On this cysteine dioxygenase from Chloroflexota, the binder covers a patch built around a strand near the end of the chain, where charged side chains sit beside hydrophobic ones. An acidic loop lies nearby, as does a stretch rich in glycine and arginine.

The target sequence: MDKNDQINQFVEFSKEIIKTEGINEETLSKISKELSKLSNIEDLFRFGNHRGRGANAAESYVLYEDADPHGPVLQLAKFDGPTAIHNHGSWGALCGYIREQYYTQWIVEETDDTKVTQTLDTIIKPGDYVYWPDVPNDIHKQIPVEDDAWVIIYMGRNAFDTERIVYD

The starting design, an 86-residue minibinder: LNSKYYTEESKVVVQEDDGNKVNVNYEITFKLPKRYLVVEAPFSYDLGDSEEKVEERRESALKRLMAKRKRMRKKAKEELERNAKQ

The binder's third strand pairs with that target strand, backbone to backbone, while its helix offers positive charges to the target's acidic residues. All structures and binding outcomes here are computed predictions, not laboratory measurements. Each mutant is made from the running best and compared with it, and mutations always refer to the binder.

Y36W enlarges an aromatic residue on the third strand, where tyrosine lies against target V166 and pairs with its backbone. The mutation is predicted to improve binding and is carried forward. Tryptophan keeps the backbone hydrogen bond but not the packing, while binder E79 settles against target T114. The local contacts don't explain the gain.

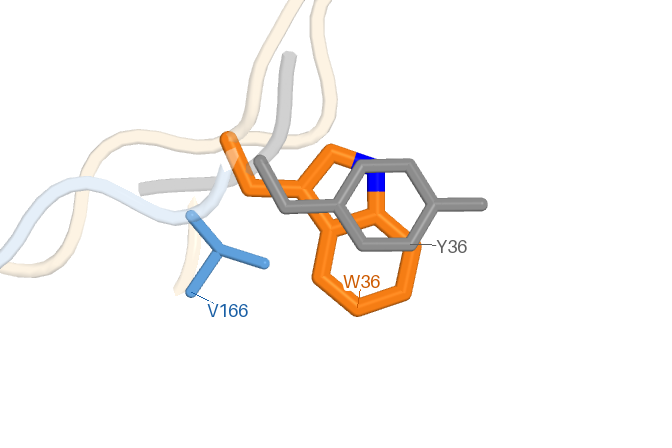
Y36W beside target V166, with the old side chain in gray, the new one in orange and the target in blue. Only one of the repeated predictions is pictured each time, with dashes for its possible hydrogen bonds; the text follows the consensus of the predictions, so the two can differ.

Two places along, V38M replaces a valine that rests on target R164 and bonds to its backbone. Predicted binding is severely impaired, and the binder can no longer be placed reliably. Valine's compact, branched shape favors strands, so flexible methionine may support the pairing less well.

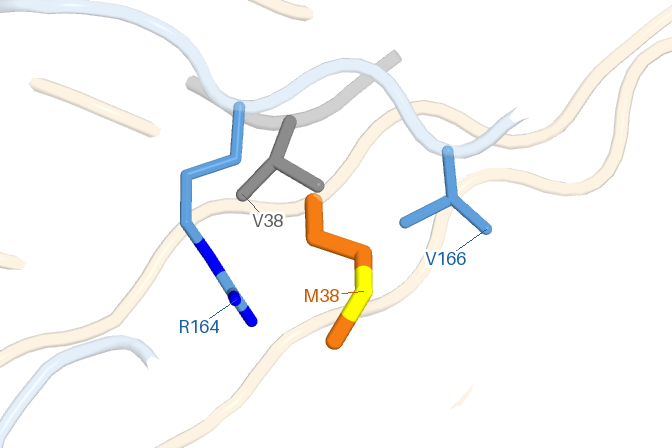
V38M with target R164 and V166.

On the first strand, D17L removes an aspartate that forms a salt bridge with target R51. This is predicted to improve binding, and L17 joins the running best. Leucine lies across target H50, R51 and G52, and binder N23 gains a hydrogen bond to the backbone of target R51. Covering this stretch appears to be worth more than the charge pair.

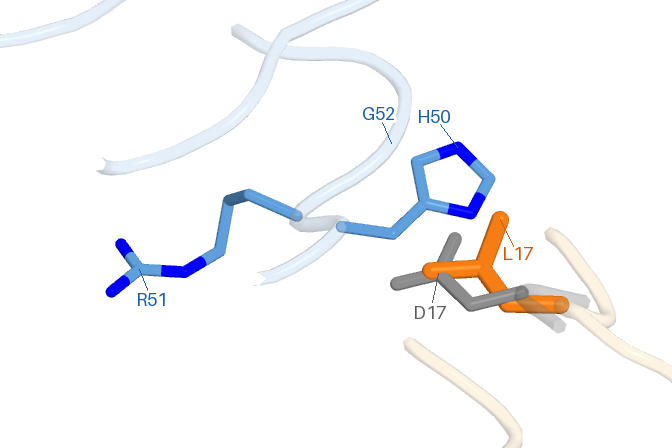
D17L with target H50, R51 and G52, the old binder laid onto the new pose.

K68F puts a ring on the helix, where lysine only grazes target F160 and D161. It is predicted to impair binding badly. No dependable arrangement of the complex emerges, perhaps because a rigid hydrophobic ring fits poorly beside this acidic surface.

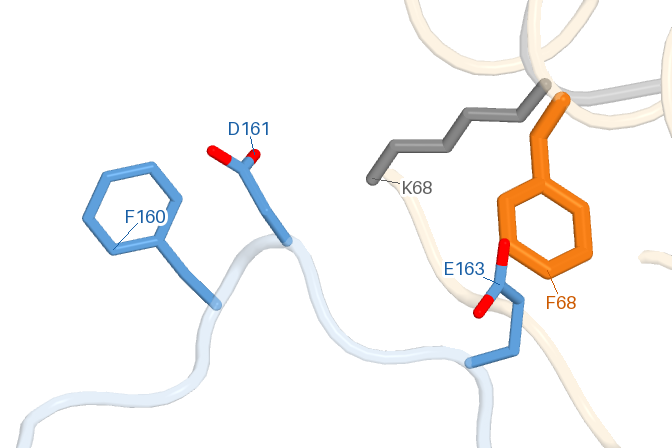
K68F laid onto the earlier design's pose, near target F160, D161 and E163.

K68I swaps the same lightly touching lysine for isoleucine. This too greatly impairs predicted binding and leaves the binder's placement uncertain. A side chain that branches close to the backbone may be as awkward here as a ring.

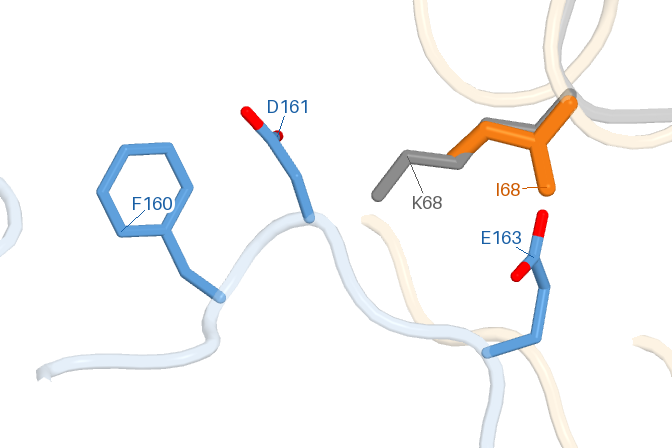
K68I laid onto the earlier design's pose, near target F160, D161 and E163.

W36S shrinks the tryptophan whose backbone pairs with target V166. The change is predicted to impair binding, so W36 stays. The pairing survives and binder R71 gains a salt bridge to target D161, but binder E40 stops packing against target R164. A large aromatic may steady the strand better than serine does.

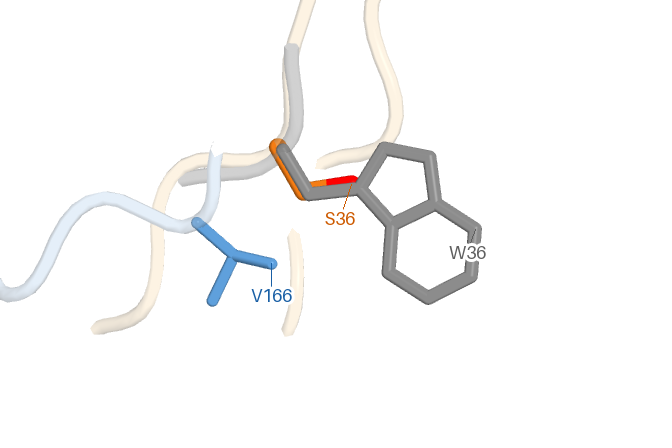
W36S beside target V166.

Next door, R35N replaces an arginine that holds target D113 by a salt bridge and a hydrogen bond to its backbone, while lying against target T114, I165 and Y167. The prediction is a large impairment of binding, with no trustworthy placement. Asparagine probably lacks the reach to span both loop and strand.

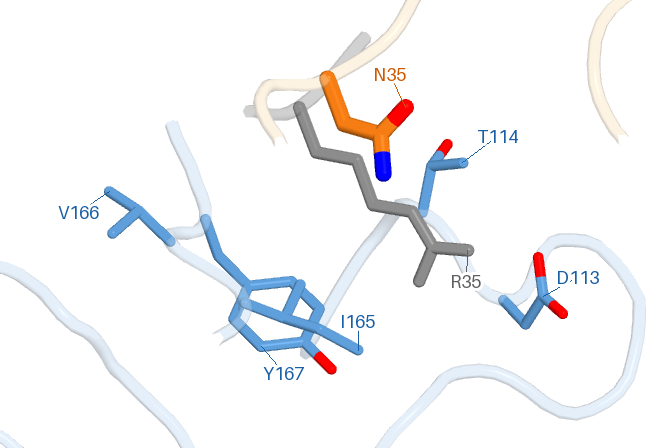
R35N among target D113, T114, I165, V166 and Y167.

D18L alters a loop aspartate that hydrogen-bonds to target H50. It is predicted to impair binding sharply. Leucine touches target H50 and Y61 and bonds to the histidine through its backbone, but binder L17 loses target G52 and binder N23 loses its bond to target R51. The new packing seems to come at its neighbors' expense.

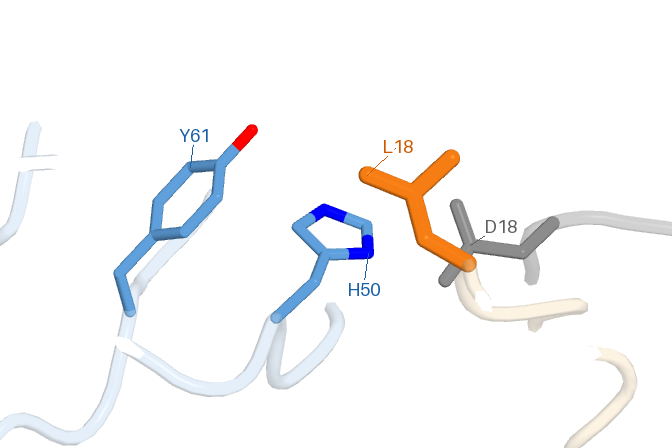
D18L with target H50 and Y61.

L17Y+N23D changes both the leucine covering target H50 through G52 and the second-strand asparagine bonded to the backbone of target R51. Together they are predicted to impair binding. Tyrosine reaches only R51, and aspartate makes no lasting contact. The ring may fit poorly, or the loss of asparagine's hydrogen bond donor may matter; the pair cannot tell us which.

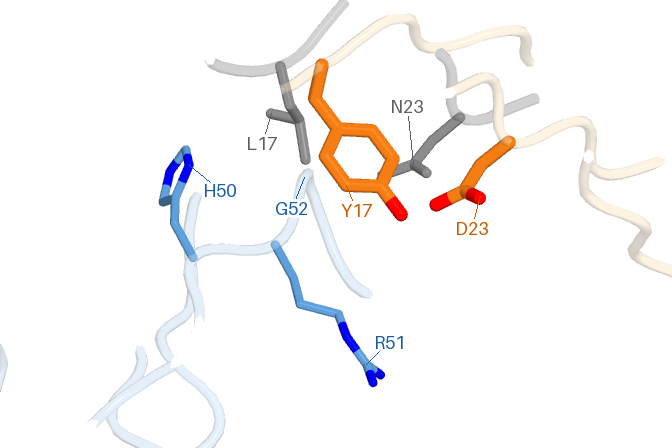
L17Y+N23D with target H50, R51 and G52.

R35K keeps the positive charge of the arginine that links target D113 and T114 to I165 and Y167. Predicted binding is heavily impaired, and the binder finds no convincing position. Charge alone is evidently insufficient, which suggests that arginine's flat, hydrogen-bonding tip matters.

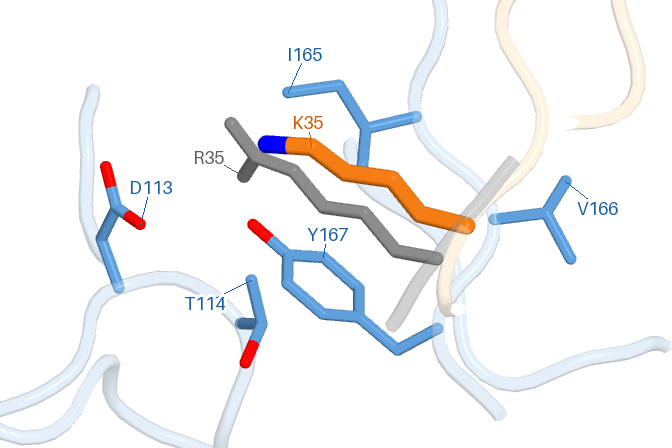
R35K among target D113, T114, I165, V166 and Y167.

Farther along the third strand, E40N replaces a glutamate that leans on target R164 and forms a salt bridge with it. The mutation is predicted to improve binding and is kept. Asparagine hydrogen-bonds to R164, touches target A55 and pairs its backbone with target T162, while binder K21 gains bonds to target N49 and H50. Extending the strand pairing plausibly outweighs the lost salt bridge.

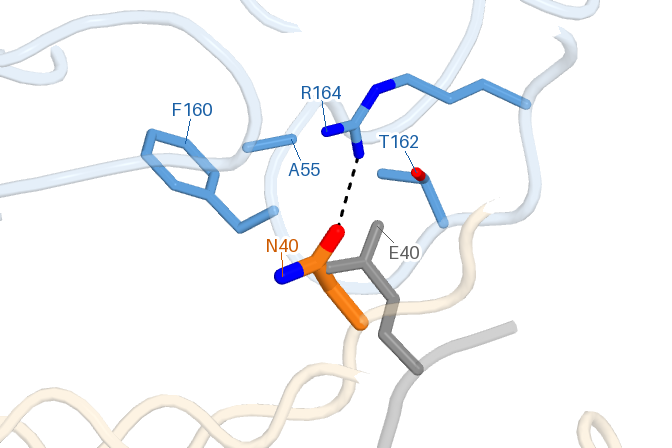
E40N with target A55, F160, T162 and R164.

V38L+V39L lengthens two strand valines that sit against target R164 and E163, respectively. This is predicted to impair binding. The leucines retain those contacts and L38 adds target V166, but binder K21 loses its bonds to target N49 and H50. The extra bulk may shift the sheet, though neither mutation can be blamed alone.

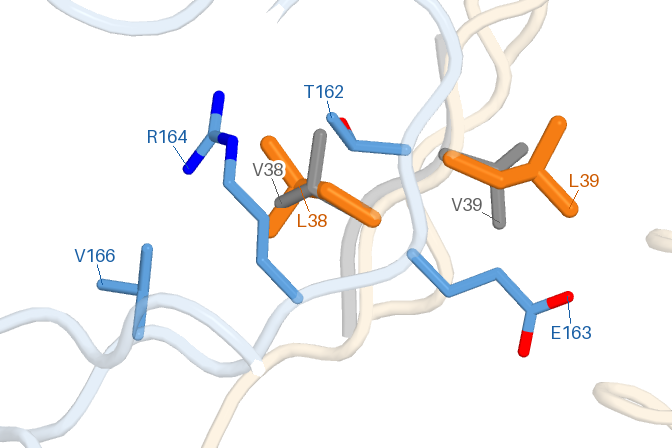
V38L+V39L with target T162, E163, R164 and V166.

On the helix, R64Y replaces an arginine salt-bridged to target D161. A large impairment of binding is predicted. Tyrosine still touches D161 but cannot pair charges with it, and the backbone bond between binder N40 and target T162 disappears. The salt bridge may help hold that end of the strand pairing closed.

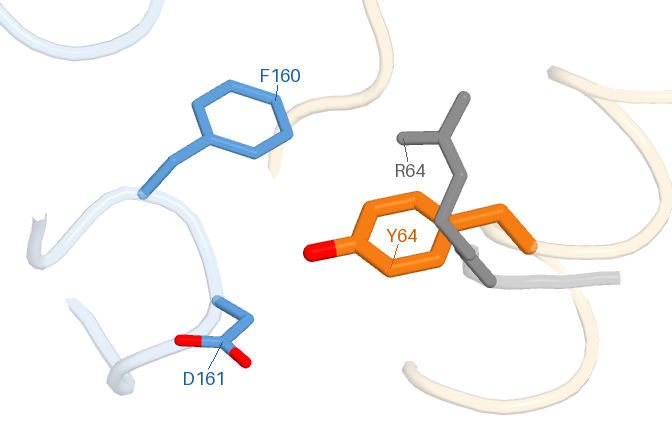
R64Y with target F160 and D161.

K34S+N40F changes a loop lysine resting on target T114 and the asparagine that meets target A55, T162 and R164. The combination is predicted to impair binding. Serine still touches T114, while phenylalanine lies against target A55, F160 and R164 without asparagine's hydrogen bonds. Their loss is a likely cause, although K34S may contribute.

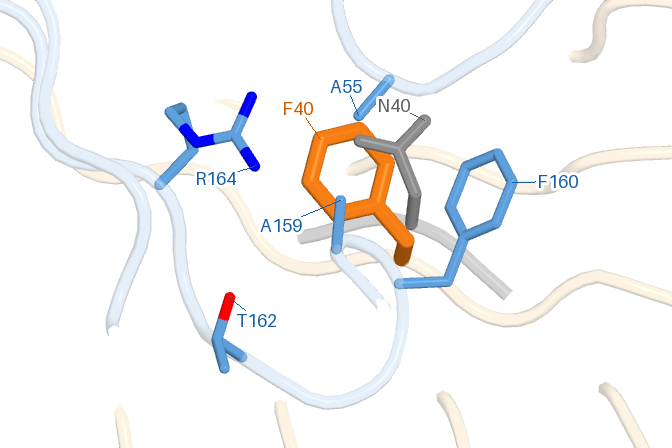
N40F with target A55, A159, F160, T162 and R164.

E79I replaces a helix glutamate that just brushes target T114. It strongly impairs predicted binding. Isoleucine makes no persistent contact, binder R35 loses target Y167, and binder Q15 loses target R53. So light an original contact does not readily explain so large an effect.

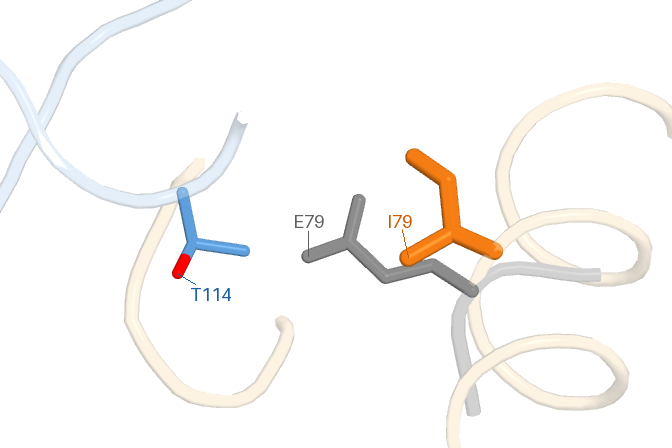
E79I near target T114.

K68F returns in a binder that now carries N40, where the lysine lies along target D161, T162 and E163 and forms a salt bridge with D161. Again it is predicted to impair binding severely. The ring does touch D161 and E163 this time, but the salt bridge and T162 contact are gone, consistent with a poor fit on this polar surface.

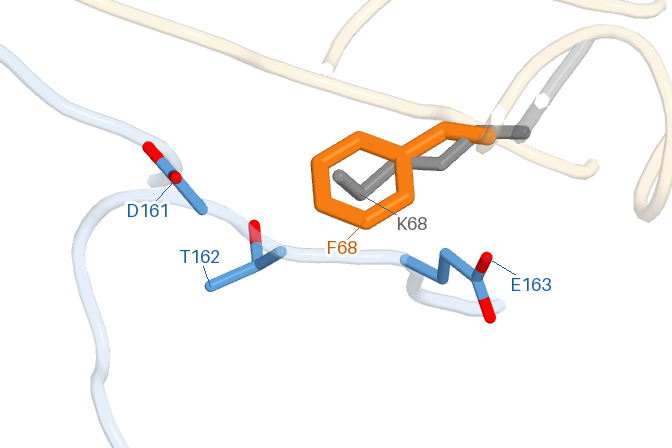
K68F with target D161, T162 and E163.

S44Q+K68M changes that same lysine along with a third-strand serine that has no regular target partner. The pair is predicted to improve binding and becomes the running best. Glutamine reaches target R51, methionine lies against target D161 and E163, and binder Q15, N23 and N25 gain contacts with target A58, G52 and R53, respectively. Unbranched methionine may mimic lysine's flexible stem, but the credit cannot be divided between the mutations.

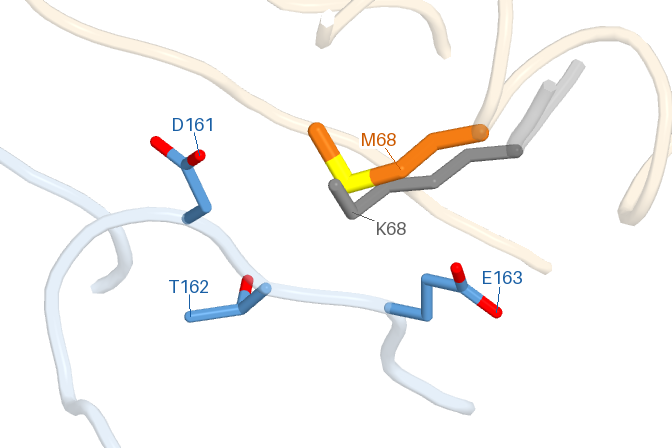
K68M with target D161, T162 and E163.

That mutant is the best overall. It carries D17L+Y36W+E40N+S44Q+K68M and is predicted to bind far better than the starting design.

Its sequence: LNSKYYTEESKVVVQELDGNKVNVNYEITFKLPKRWLVVNAPFQYDLGDSEEKVEERRESALKRLMAMRKRMRKKAKEELERNAKQ

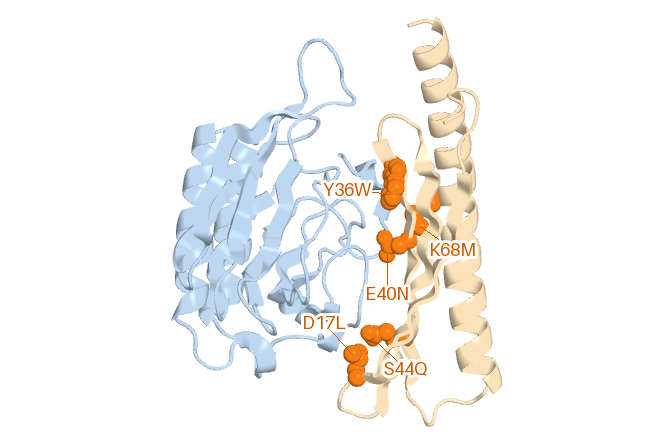
The final complex, with the target in pale blue, the binder in pale orange and side chains that differ from the start as orange spheres.

For this target, the predictions favor a binder strand that pairs positions 36, 38 and 40 with target V166, R164 and T162. They prefer tryptophan at 36, compact valines at 38 and 39, and hydrogen-bonding asparagine at 40. Arginines at binder positions 35 and 64 flank this pairing, engaging target D113 and D161. Over the target's H50 to G54 stretch, the favored arrangement is leucine at 17 among polar binder residues, including D18, N23 and possibly Q44.

The predictions disfavor lysine or asparagine at 35, longer side chains at 38, and a ring or branched side chain at 68, where flexible lysine or methionine is accommodated. They also argue against hydrophobic replacements for the acids at 18 and 79, and against added packing that costs the interface its hydrogen bonds to the target's backbone.